Scientist: The target is a head decoration protein from Eubacteriales, possibly just one domain of it: MNFTRTTYDNDMEILYSNANLVTFSGTVLAANVTEADEHGKKYVASGSLIDKDGNVVKQTGATGSETLSSTPASILYKTVDVTNGDEACSLIVEGYLRADRVLDGFSDKVVAAIKTALPNIKFI

The starting design is a 64-residue minibinder: SPPPGLSEAEYELFRQYYPEYALAEVLKGGSEAAIDAVLAKSSLSPEQRRYFRRLMQRAIRAQQ

How does it sit?

Colleague: The structures here are models, so every effect on binding is a prediction, not a measurement. Binder helices 1 and 4 lie against a patch of target strands and loops. The binder's L13, Y17, Q48, Y51 and F52 gather around target F24. Y51 also touches target V22 and V93, and Q48 hydrogen-bonds to the backbone of target T23. Binder R50 and R54 form salt bridges with target E94. In helix 1, A9 rests on target A73, while E8 and E12 meet target K52, E12 through a salt bridge.

Scientist: What does E47P+Y51F do in helix 4?

Colleague: Predicted binding is stronger, and this becomes the baseline. F51 keeps the tyrosine's contacts with target V22, F24 and V93 and adds packing against E94. Shedding the hydroxyl may let the ring settle better on this largely nonpolar patch. P47, like the glutamate, only grazes target L21 and V22, though proline can suit the start of a helix. Either edit could be responsible.

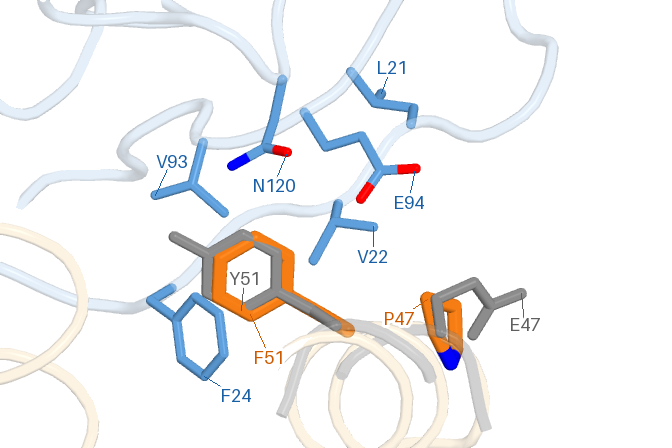
Y51F and E47P near target V22, F24, V93 and E94, with old side chains gray, new ones orange and target residues blue. Here and below, any dashes link polar atoms that lie close in one sampled model; some don't hold up in repeat predictions, and the text doesn't count them.

Scientist: And L13Y+Q48L?

Colleague: Predicted affinity falls sharply, and no reliable bound arrangement emerges. Both original residues lie against target F24. Tyrosine may be too bulky for the leucine's place, and leucine at 48 has no side-chain group to hydrogen-bond with the target's T23 backbone.

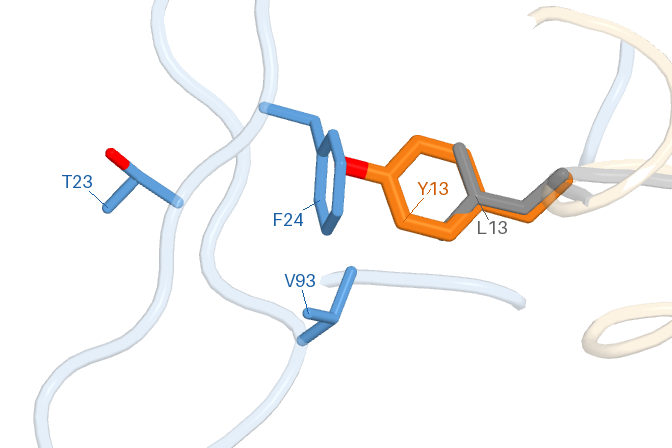
L13Y overlaid on the earlier pose, beside target T23, F24 and V93.

Scientist: How about P47D+F51Y?

Colleague: That pair is computed to be unfavorable. D47 brushes target L21 and V22 as the proline does, while the restored tyrosine gives up packing on target E94. This fits a preference for phenylalanine at 51, though the aspartate may contribute.

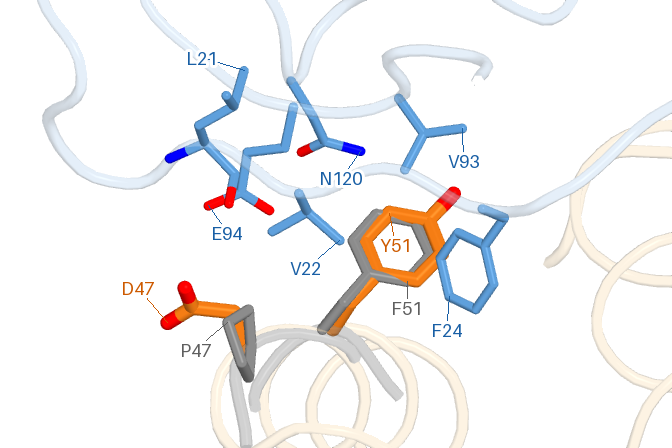
F51Y and P47D with target L21, V22, F24, V93 and E94.

Scientist: What happens with E8P+E10W in helix 1?

Colleague: It is predicted to destabilize the complex severely, leaving the binder's placement uncertain. In the baseline, E8 only skims target K52, but E10 hydrogen-bonds to target N120. Tryptophan replaces that polar partner with a large ring, and proline may alter the start of the helix.

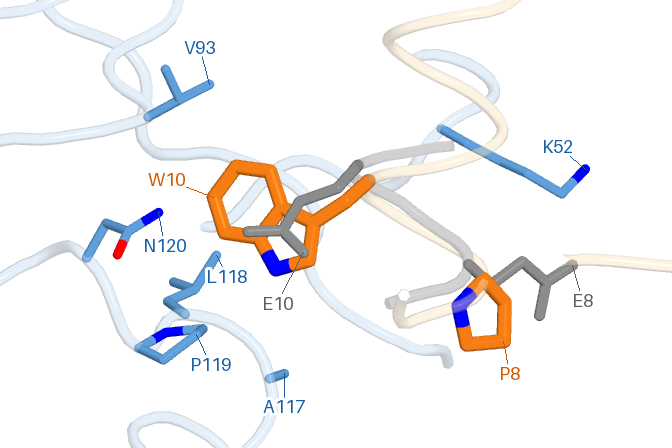
E10W and E8P near target K52, P119 and N120.

Scientist: Take Q16E+S43K+P47E+F51Y.

Colleague: Predicted binding is much weaker, with no dependable pose. Positions 47 and 51 revert to their starting residues, giving up the pair that helped. Binder Q16 and S43 have no lasting contact with the target, so the contacts don't explain why the loss is so large.

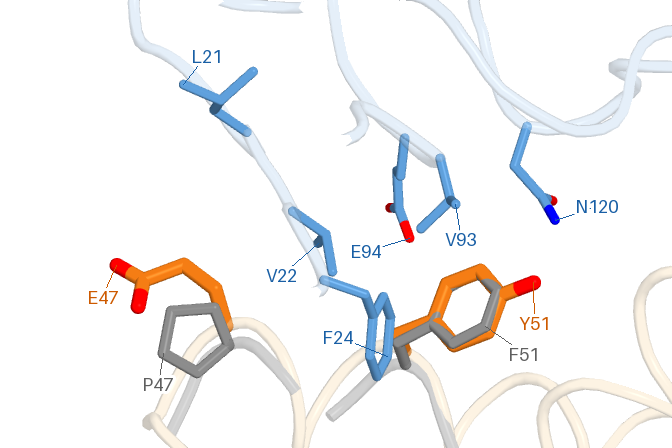
F51Y and P47E beside target L21, V22, F24 and V93.

Scientist: What about P47A+F51L?

Colleague: The design is predicted to bind more weakly. A47 stays at the margin. L51 holds on to target V22 but loses F24, V93 and E94, although binder L13 now reaches V93. Leucine is hydrophobic too, but seems too small to span the surface the ring covers.

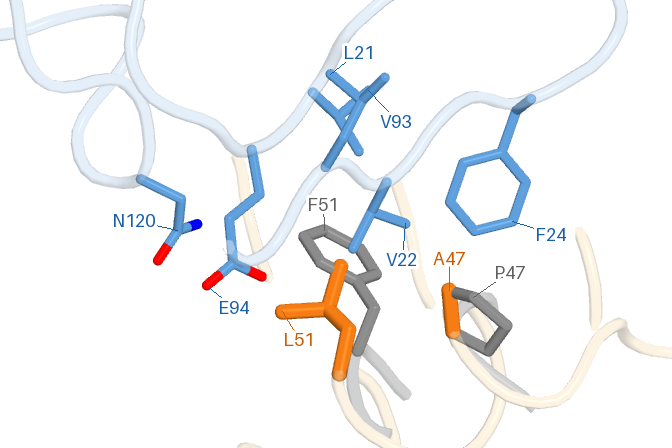
F51L and P47A with target V22, F24, V93 and E94.

Scientist: And P47Q+F52W?

Colleague: Predicted affinity falls. Q47 remains peripheral and W52 still lies on target F24, but helix 1 changes partners. Binder A9 leaves target A73, L13 trades F24 for V93, and E10 picks up P119. The larger ring may be nudging that helix out of place.

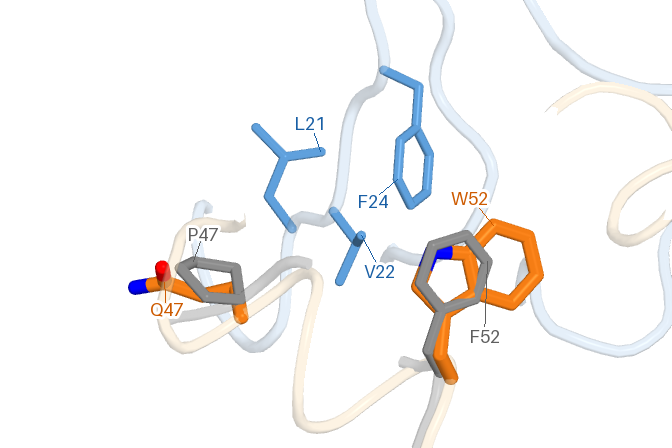
P47Q and F52W near target L21, V22 and F24.

Scientist: How does Q48L+R54H fare?

Colleague: It is computed to be highly unfavorable, and the model finds no convincing placement. Q48's hydrogen bond to the target's T23 backbone is again unavailable. Histidine, shorter than arginine and mostly neutral, is also a poor substitute in the salt bridge with target E94. Either loss could matter.

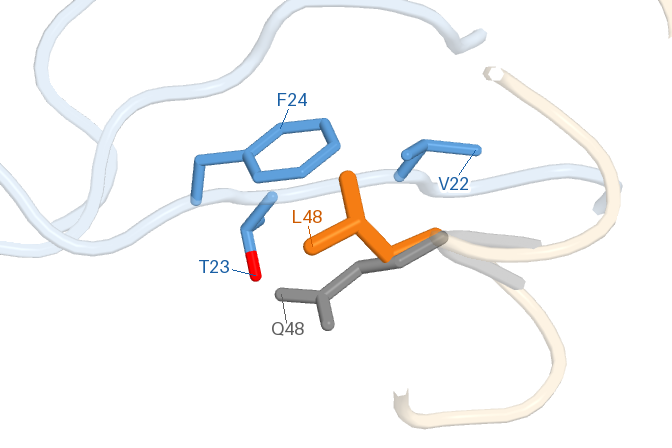
Q48L superimposed on the earlier pose, with target V22, T23 and F24.

Scientist: Consider E8P+Y17R+F52W+R58K.

Colleague: Predicted binding is far weaker, without a trustworthy pose. Y17 and F52 both flank target F24, so this puts a charge on one side of that ring and extra bulk on another. That is a plausible cause, since E8 and R58 make only glancing contact with target K52 and N120, respectively, but no edit is isolated.

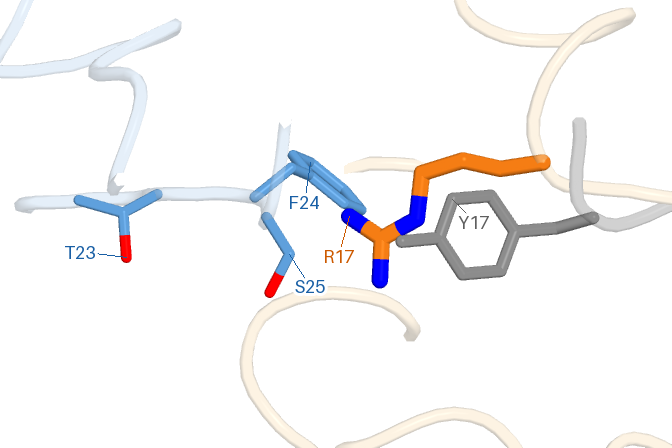
Y17R laid onto the earlier pose, near target T23, F24 and S25.

Scientist: What comes of Y17F+P47E+F51Y+A59M?

Colleague: Predicted affinity drops steeply, and the binding mode is unresolved. Positions 47 and 51 again revert. Y17, which sits on target F24, loses just its hydroxyl, and A59 has no persistent target contact. The reversion may contribute, but the contacts don't account for a drop this big.

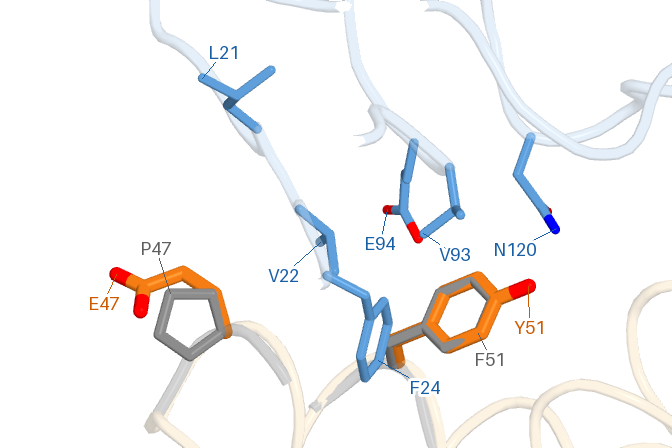
F51Y and P47E alongside target L21, V22, F24 and E94.

Scientist: And F14M+Y21E+S31T+R49K?

Colleague: This design is predicted to bind more tightly and takes over as the baseline. None of these binder positions steadily touches the target, before or after. Elsewhere, binder E8 gains packing on target K52, while E10 loses its hydrogen bond to N120. The benefit may come through the binder's own fold, but the contacts give no clear reason.

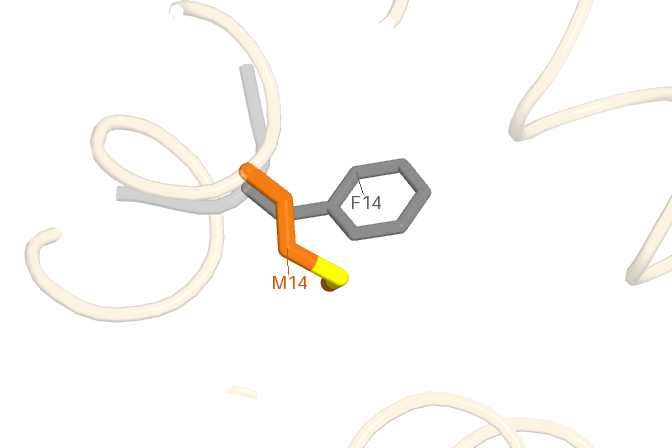
F14M, with no target residue close enough to draw.

Scientist: What does S7T+S43K do?

Colleague: It is predicted to stabilize the complex, so both edits carry forward. They lie in binder loops and have no steady hold on the target in either form. However, E10 regains its hydrogen bond to target N120, perhaps through a small shift of helix 1. S43K also appears in an earlier design predicted to bind far more weakly, so an edit can't be judged by its company.

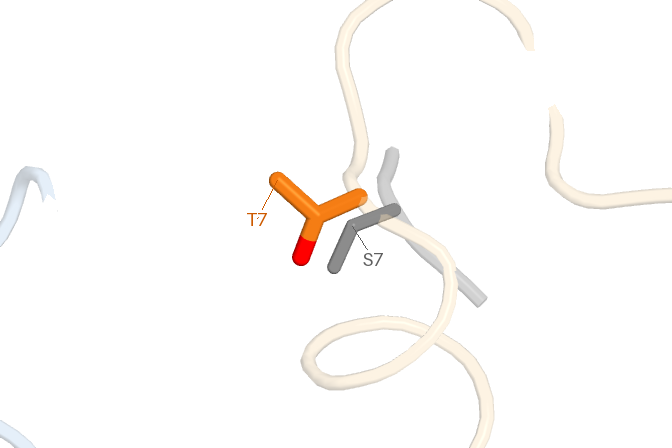
S7T, with no target residue near enough to show.

Scientist: From there, K43R+F51Y?

Colleague: Predicted binding is weaker. Position 43 stays positive and off the target. The baseline's F51 now reaches target N120 as well as V22, F24, V93 and E94. Tyrosine keeps all of those except E94, and binder E10's bond to N120 disappears. The hydroxyl again looks unwelcome, though it never changes alone.

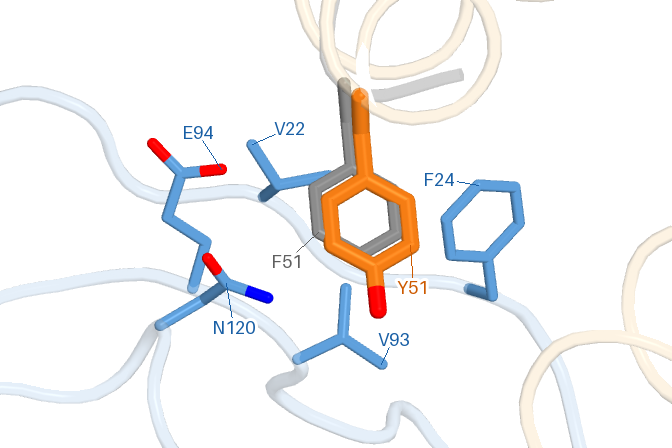
F51Y among target V22, F24, V93, E94 and N120.

Scientist: How about L44Q+R54W?

Colleague: That is predicted to destabilize the complex greatly, and no pose is credible. L44 packs on target F24 from a binder loop, and glutamine makes that spot polar. Tryptophan at 54 has no charge to pair with target E94. A hydrophobic contact and a salt bridge are thus compromised together.

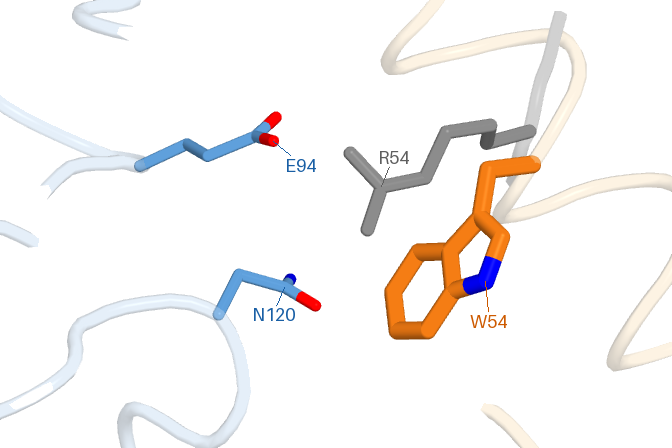
R54W next to target E94 and N120.

Scientist: And Y17F+L44R?

Colleague: Predicted affinity falls. F17 lies on target F24 just as the tyrosine does, whereas R44 loses the leucine's contact with it. That makes position 44 the likelier cause, and suggests it needs a nonpolar side chain.

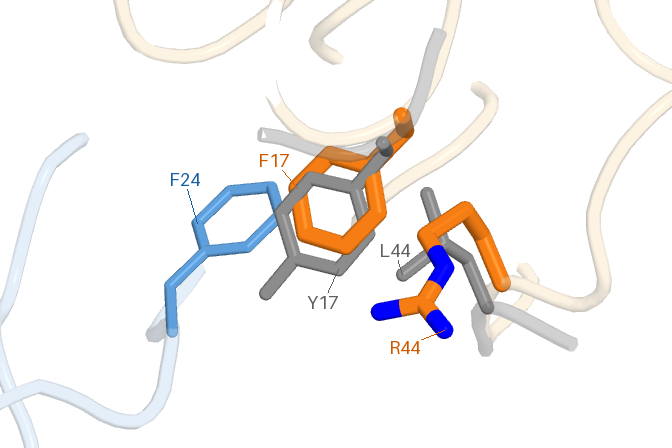
Y17F and L44R around target F24.

Scientist: What about L55K+R58E in helix 4?

Colleague: The pair is computed to be favorable and becomes the baseline. L55 has no regular target contact, but lysine there hydrogen-bonds to target N120, its long side chain presumably bringing the amino group within reach of the asparagine. E58 gives up only the arginine's faint touch on N120. The new bond is the likeliest benefit, though E58 might also steady K55 from one helical turn away.

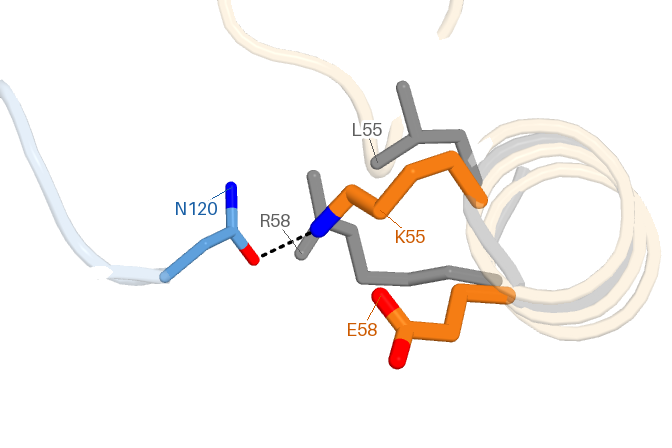
L55K and R58E near target N120.

Scientist: How does L13Y+Q48D come out?

Colleague: It is predicted to bind much more weakly, with no well-defined complex. Tyrosine may again crowd target F24. Aspartate is polar, but it is shorter than glutamine and lacks the amide that can donate a hydrogen bond, so it probably can't replace Q48 at the target's T23 backbone.

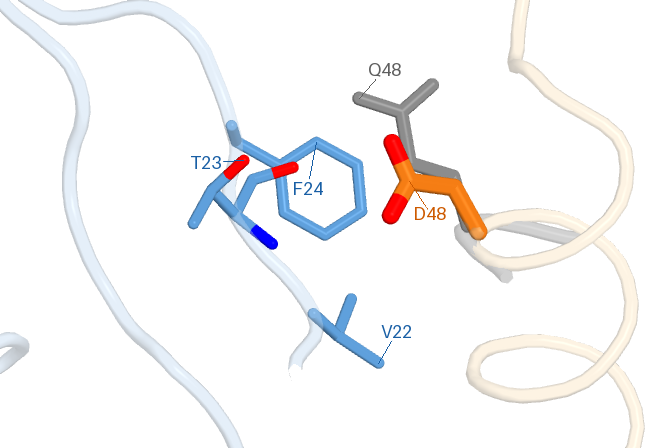
Q48D placed on the earlier pose, beside target V22, T23 and F24.

Scientist: And E10L+F51N?

Colleague: Predicted binding is far weaker, and the pose is again uncertain. Leucine can't make E10's hydrogen bond to target N120, and small, polar asparagine is ill suited to covering target V22, F24 and V93 as F51 does. Each edit appears to mismatch its surroundings.

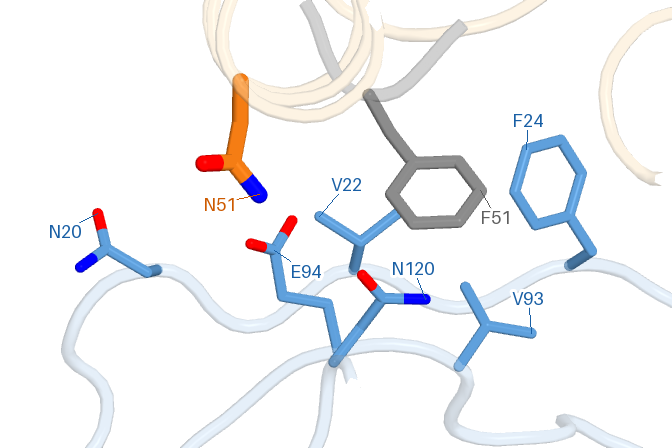
F51N overlaid on the earlier pose, with target V22, F24, V93, E94 and N120.

Scientist: Which design is best overall?

Colleague: The baseline carrying S7T+F14M+Y21E+S31T+S43K+E47P+R49K+Y51F+L55K+R58E. Its interface is modeled with confidence, and its predicted binding is much stronger than the starting design's. Its sequence is: SPPPGLTEAEYELMRQYYPEEALAEVLKGGTEAAIDAVLAKSKLSPPQKRFFRRKMQEAIRAQQ

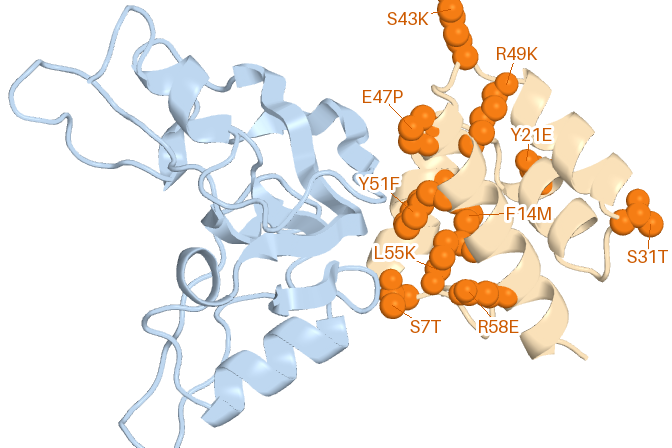
The final complex, with the target pale blue, the binder pale orange and side chains that differ from the start as orange spheres.

Scientist: So what does this target want from a binder?

Colleague: The predictions favor a close-fitting, largely nonpolar collar around target F24, built from binder L13, Y17, L44, F51 and F52. Phenylalanine looks best at 51, where it also covers target V22 and V93 and reaches E94 and N120. Around that core, they favor glutamine at 48 for the target's T23 backbone, arginine at 54 for E94, and the hydrogen-bonding E10 and K55 for N120. Binder A9 and E12 complete the edge against target A73 and K52.

The predictions disfavor designs with larger rings at 13 or 52, a charge at 17, polar residues at 44, or tyrosine, leucine or asparagine at 51. The same goes for designs that replace E10, Q48 or R54 with side chains unsuited to their polar contacts. Because the edits all come in groups, these preferences are inferences, but the consistent theme is to keep the packing around target F24 intact and match the polar groups at its rim.